Mutations at the interface of a nanobody with a bacterial DUF2508 protein

The nanobody covered a mostly helical surface of its target, a bacterial DUF2508 domain-containing protein. The patch ran from one helix through a short loop and along the next helix, mixing aromatic and aliphatic side chains with polar and charged ones. All structures and changes in binding described here were computed, not measured.

Target sequence: MKKRKTSVNYEEKYLLSELKSTRNALAAAYSNFDYALDPYLIDSSIYELNSVQKRYMFLLERAKESNVEIPAEML

Starting nanobody sequence: QVQLVESGGGLVQAGDSLRLACAASGITFDNQYRGWFRQAPGKEREYIARIQASEEATYYADSVKGRYTISRDNAKNTAYLQMNSLKPEDTANYYCAAGQMDPDKQSSADFDYWGQGTQVTVSS

Residues were numbered sequentially along each chain, without an antibody numbering scheme. In the starting model, the binder's framework supplied much of the interface: Q39, P41, G42, R45, Y95, W114 and Q116 lay across a stretch of the target from F33 to N50. The binder's third complementarity-determining loop, CDR3, reached target Y30, F33, Q53 and K54. Each mutant was made from, and compared with, the working design, meaning the best design up to that point.

In the S108N mutant, predicted recognition of the target was poorer. The serine, in CDR3, had rested against target F33, whereas the asparagine gave up that contact and formed a hydrogen bond with target D34. An amide is a reasonable partner for a carboxylate, but the new bond brought no net benefit, perhaps because the larger side chain fitted the site less well.

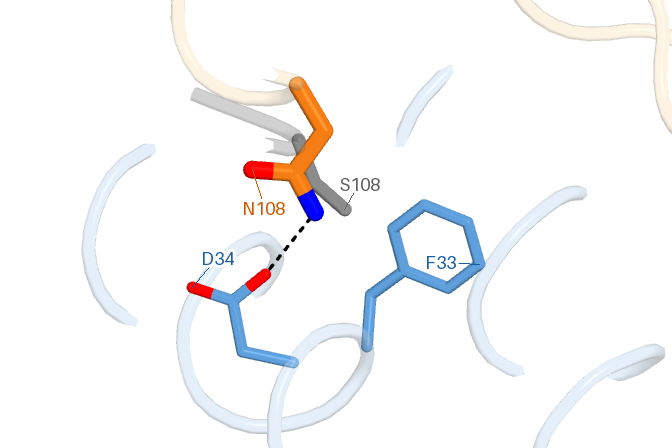
S108N beside target F33 and D34, with the old side chain in gray, the new one in orange and target residues in blue. Dashes in these pictures mark polar contacts in a single prediction; some don't hold up in repeat predictions, and the text doesn't count them.

The S108T mutant showed essentially unchanged binding in the prediction. Threonine kept the hydroxyl of serine and added a methyl group, but made no consistent contact with the target. The contact between this position and target F33 therefore appeared dispensable, at least when the side chain remained small and polar. Serine was retained.

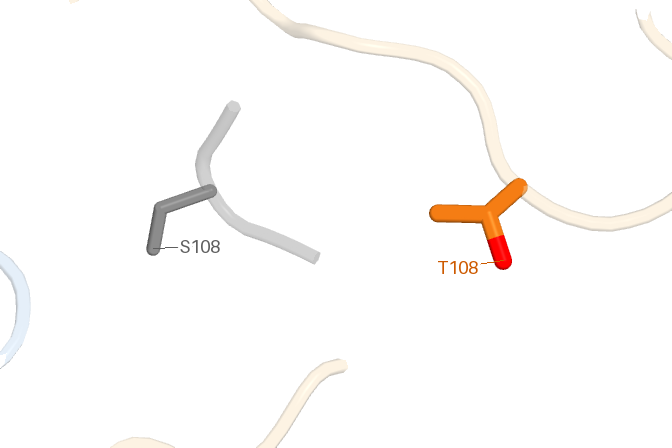
S108T, with the old binder superimposed on the new pose.

What F111Y did was leave computed binding about where it had been. This CDR3 residue formed a hydrogen bond to target Y30 through its backbone, and tyrosine preserved the bond. The added hydroxyl found no partner on the target, consistent with the neutral result, and the mutation was not carried forward.

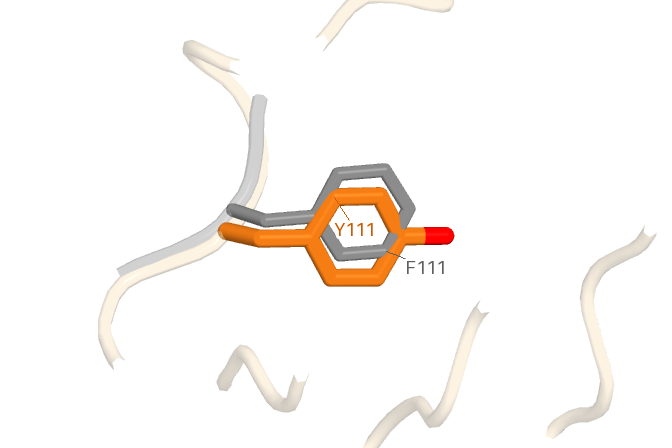
The old and new binder side chains of F111Y.

With S108G on the binder, predicted binding fell far below that of the working design. Glycine removed the side chain that had met target F33, and the mutant could not be placed reliably on the target. Since threonine had lost the same contact without penalty, a likelier cause was the missing hydroxyl or the extra flexibility that glycine gives a loop.

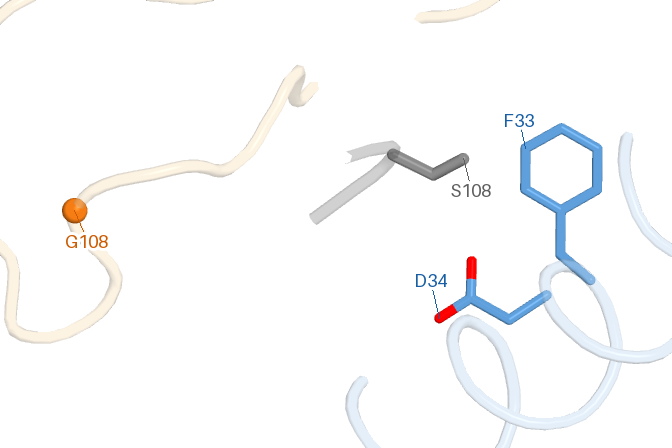
S108G overlaid on the earlier design's pose, near target F33 and D34.

In the F111I mutant, modelled recognition of the target was much poorer. The aromatic ring gave way to a smaller, beta-branched side chain, and no dependable binding mode emerged. Isoleucine could in principle have made the same backbone bond to target Y30, so the result suggested a separate role for the ring, possibly in supporting the shape of CDR3.

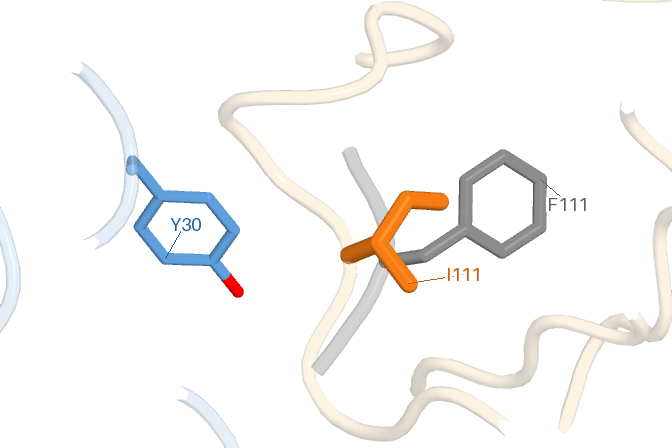
F111I placed on the earlier design's pose, with target Y30.

The S108E mutant showed much poorer predicted binding. A long, negatively charged side chain replaced the serine next to target F33, and the arrangement of the complex became uncertain. Repulsion from the nearby target D34 could have added to the cost of greater size, although there were no reliable contacts to confirm this.

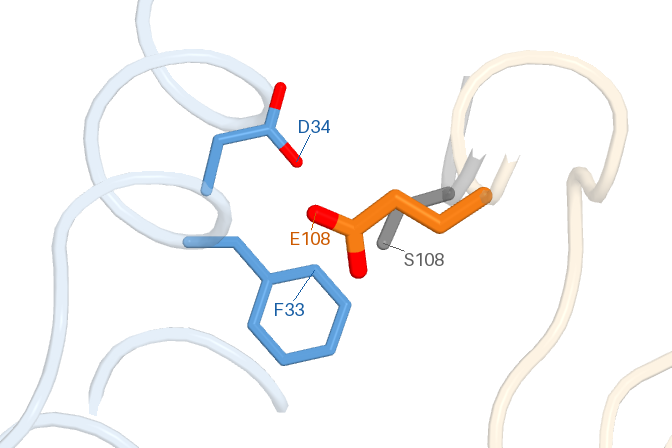
S108E superimposed on the earlier design's pose, beside target F33 and D34.

The effect of Y113T was to reduce computed binding sharply. The tyrosine, at the end of CDR3, had lain against target Q53 and K54, whose methylene groups offer a ring some nonpolar surface despite their polar tips. Threonine was probably too short to cover that surface, and the model gave no trustworthy placement for the mutant.

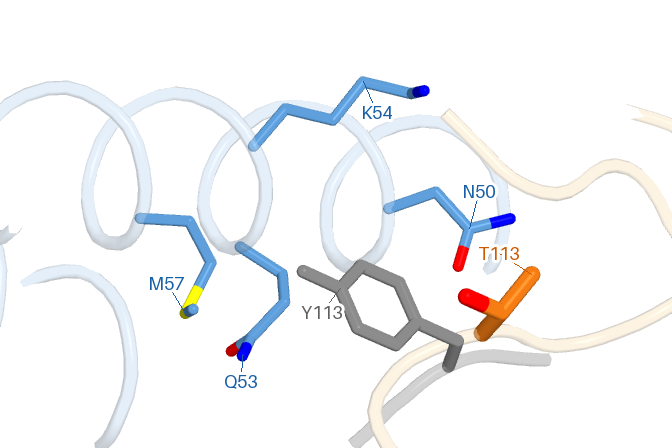
Y113T with target N50, Q53, K54 and M57.

With Y113H on the binder, predicted binding was down relative to the working design. Histidine only grazed target N50 and Q53, in place of the tyrosine's close fit against Q53 and K54. The neighboring binder residue D112 also lost its packing against target Q53. A smaller, more polar ring thus seemed insufficient to keep this part of the loop seated on the helix.

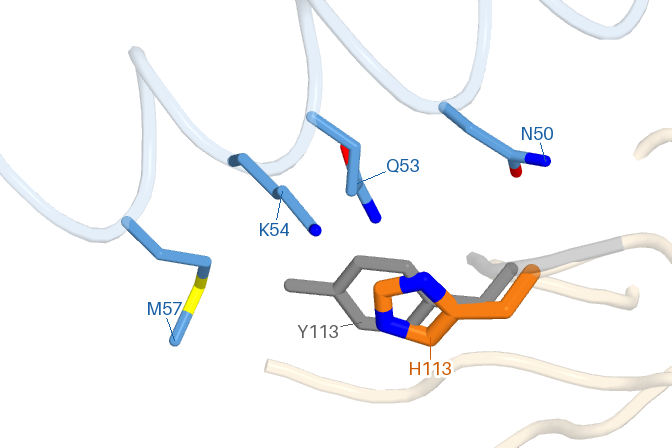
Y113H beside target N50, Q53, K54 and M57.

In the A109E mutant, recognition of the target was predicted to be far poorer. The alanine, in CDR3, had made only glancing contact with target Y30, yet with glutamate the binder had no well-defined position on the target. The slight original contact did not explain so large a loss, though the site may have lacked room for a long, charged side chain.

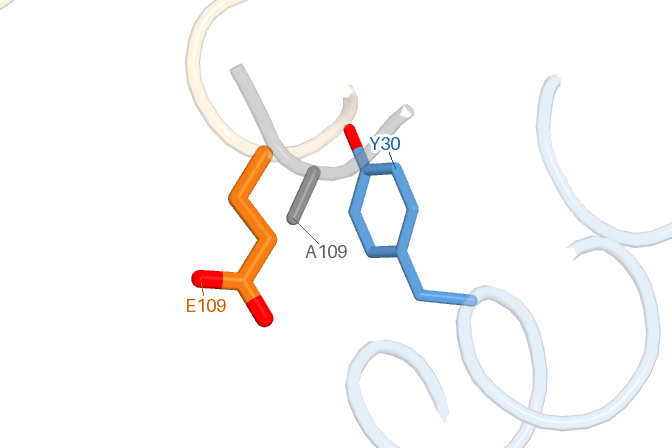
A109E next to target Y30.

The Y113L mutant showed poorer binding in the model. Leucine lost the tyrosine's contacts with target Q53 and K54 and merely brushed target N50. Hydrophobic character alone was apparently not enough here, and a branched side chain may have matched the helix surface less well than a broad, flat ring.

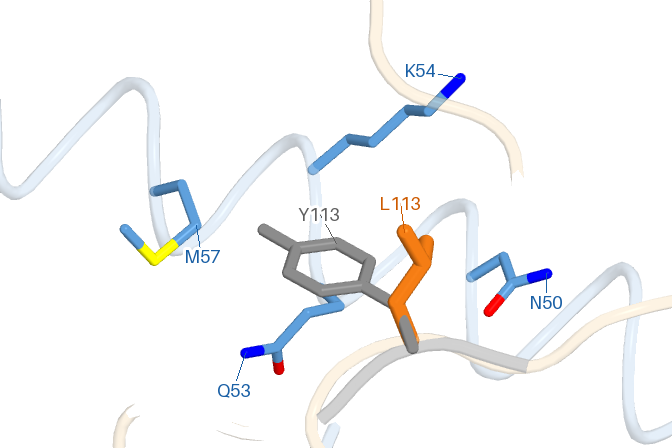
Y113L alongside target N50, Q53, K54 and M57.

What A109I did was weaken predicted binding greatly. Isoleucine offered more nonpolar surface near target Y30 than alanine, but the mutant yielded no convincing bound structure. A charged and a hydrophobic replacement had now fared alike, which pointed to size as the shared problem.

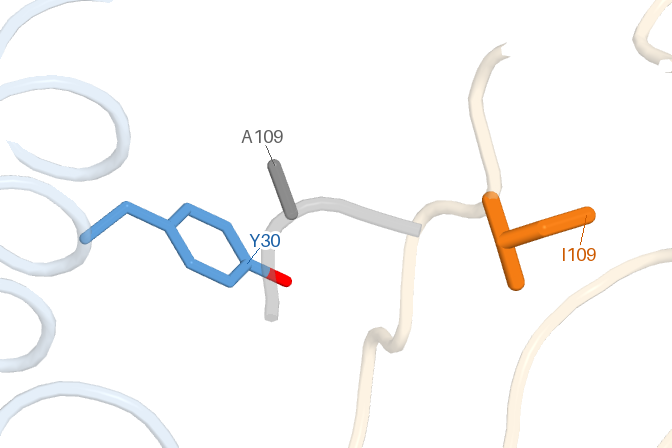
A109I overlaid on the earlier design's pose, near target Y30.

With S108L on the binder, computed binding dropped steeply from that of the working design. Leucine is ordinarily a good partner for a ring such as target F33, which the serine had touched, but this complex could not be modelled with confidence. Together, the mutants at this position suggested a preference for a small, hydroxyl-bearing residue. The starting sequence remained the working design.

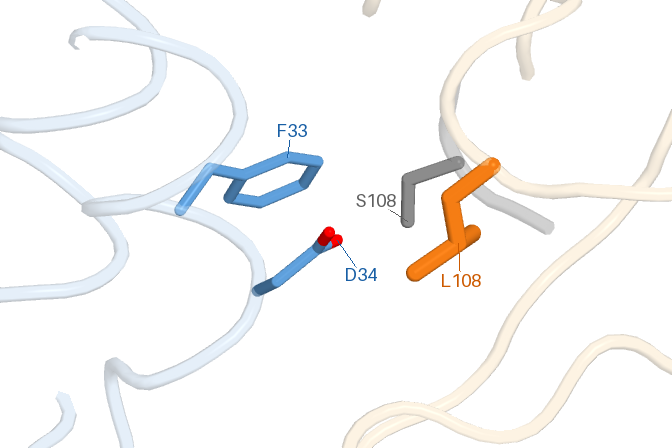
S108L placed on the earlier design's pose, with target F33 and D34.

In the F111W mutant, predicted recognition of the target was better. Tryptophan kept the backbone hydrogen bond to target Y30 and added no target contact of its own. The visible gain lay in the framework, where binder R45 formed a salt bridge with target D34. The larger ring may have adjusted how the loop and framework sat on the target, an indirect role consistent with the tolerance of tyrosine and the loss with isoleucine. This mutant became the working design.

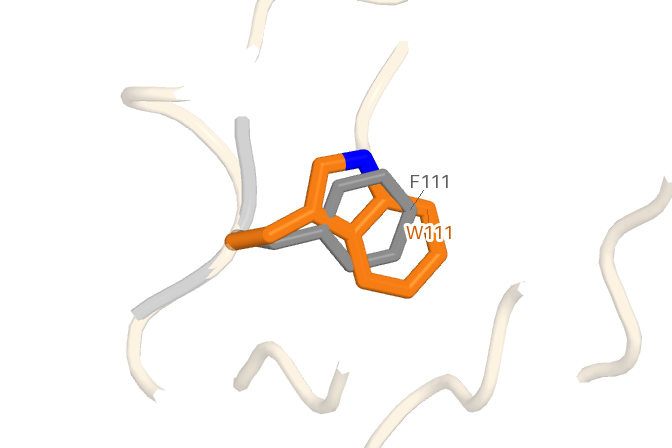
The old and new binder side chains of F111W.

The W111L mutant showed far poorer computed binding than the new working design. Where tryptophan had maintained the backbone bond to target Y30, leucine left the binder without a reliable orientation. Both aliphatic replacements had therefore fared badly, strengthening the inference that this position needed an aromatic ring.

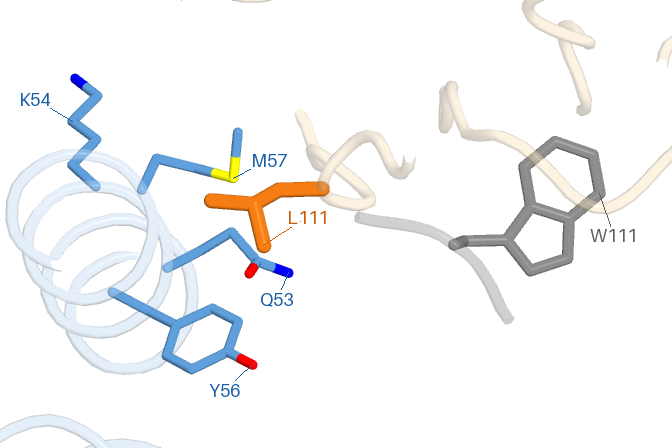
W111L superimposed on the earlier design's pose, with target Q53, K54, Y56 and M57.

The effect of Y113F was to boost predicted binding. In the working design the tyrosine rested against target Q53; phenylalanine kept that contact and also reached target M57, as did the adjacent binder D112. Removing the hydroxyl preserved the flat ring while making its tip nonpolar, which plausibly suited the methionine side chain. The mutation was carried forward alongside F111W.

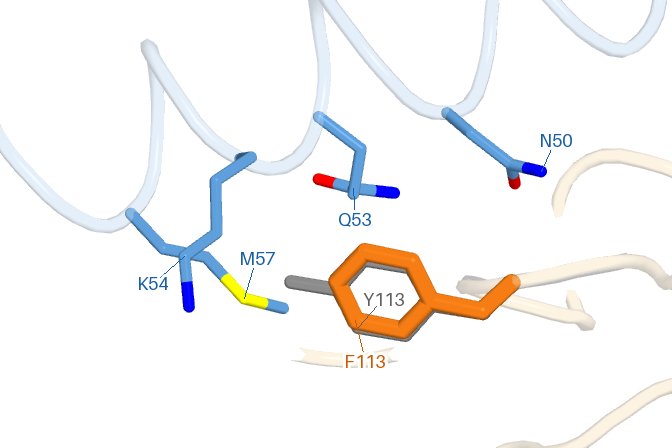
Y113F with target N50, Q53, K54 and M57.

With F113L on the binder, modelled binding was far below that of the working design. Leucine gave up the contacts with target Q53 and M57 and again only skimmed target N50. The losses extended further: binder D112 no longer lay against target M57, and the salt bridge between binder R45 and target D34 disappeared. Leucine had now been unfavorable in both backgrounds, suggesting that the ring helped to seat the wider interface.

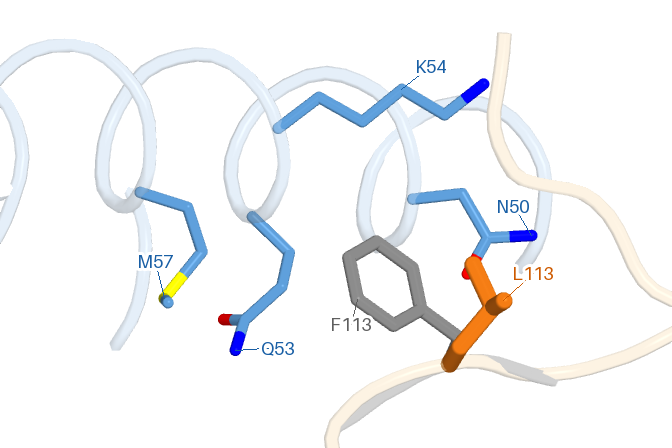
F113L beside target N50, Q53, K54 and M57.

In the D112L mutant, computed recognition of the target was much poorer. The aspartate, in CDR3, had formed backbone hydrogen bonds to target Y30 and Q53 while lying against Q53 and M57. Although leucine is chemically compatible with methionine, no credible binding mode was found. The short, charged aspartate may have favored the loop conformation that presented those backbone groups.

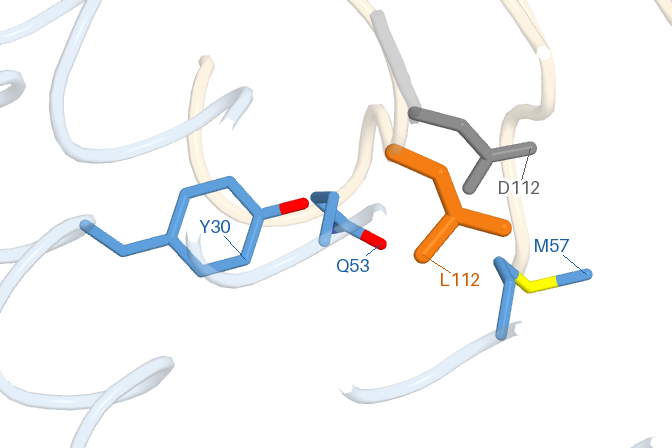
D112L with target Y30, Q53 and M57.

The D112Y mutant showed poorer predicted binding, though the loss was smaller than with leucine. Tyrosine retained the packing against target Q53 and M57 and the backbone bond to Q53, but lost the backbone bond to target Y30. This also fitted a role for aspartate in positioning the main chain, and D112 was kept.

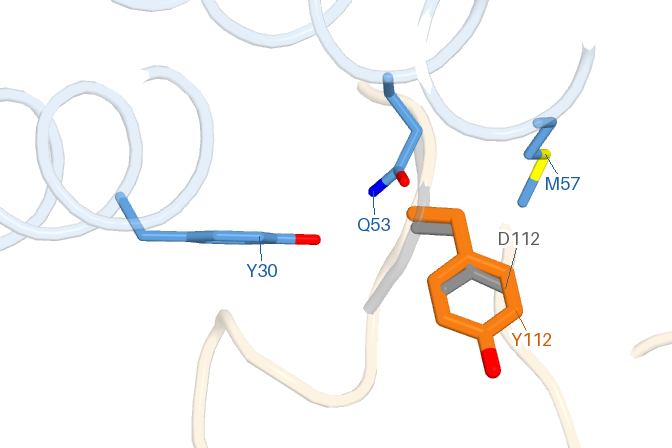
D112Y alongside target Y30, Q53 and M57.

The best design overall carried F111W and Y113F. It was predicted to bind far better than the starting nanobody, and its interface was modelled with confidence.

Final nanobody sequence: QVQLVESGGGLVQAGDSLRLACAASGITFDNQYRGWFRQAPGKEREYIARIQASEEATYYADSVKGRYTISRDNAKNTAYLQMNSLKPEDTANYYCAAGQMDPDKQSSADWDFWGQGTQVTVSS

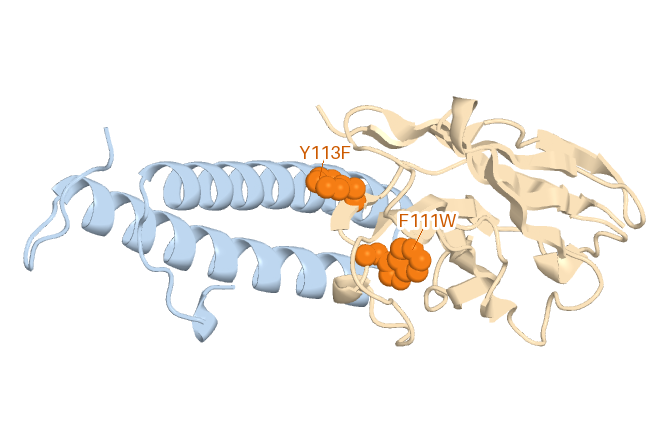
The whole final complex, with the target in pale blue, the binder in pale orange and the side chains changed by F111W and Y113F as orange spheres.

For this target, the predictions favored a broad framework contact that combined nonpolar packing with hydrogen bonds. Binder Q39, P41 and G42 met the target's loop and the start of the following helix, from A36 to I42. Binder Y95 covered target I42 and I46, while binder W114 covered target F33 and L49 and bonded through its backbone to N50. Binder Q116 bonded to target D43 and lay against I46 and Y47, and binder R45 engaged both the ring of target F33 and the charge of D34. These framework positions were not mutated, so their importance was inferred from contacts alone.

Within the binder's CDR3, the predictions favored serine or threonine at 108, near target F33 and D34, and alanine at 109, against target Y30. They favored an aromatic residue at 111, preferably tryptophan, followed by aspartate at 112 and phenylalanine at 113 against target Q53 and M57. They argued against glycine, asparagine, glutamate or leucine at 108, larger side chains at 109, leucine or tyrosine at 112, aliphatic residues at 111 or 113, and smaller polar residues at 113.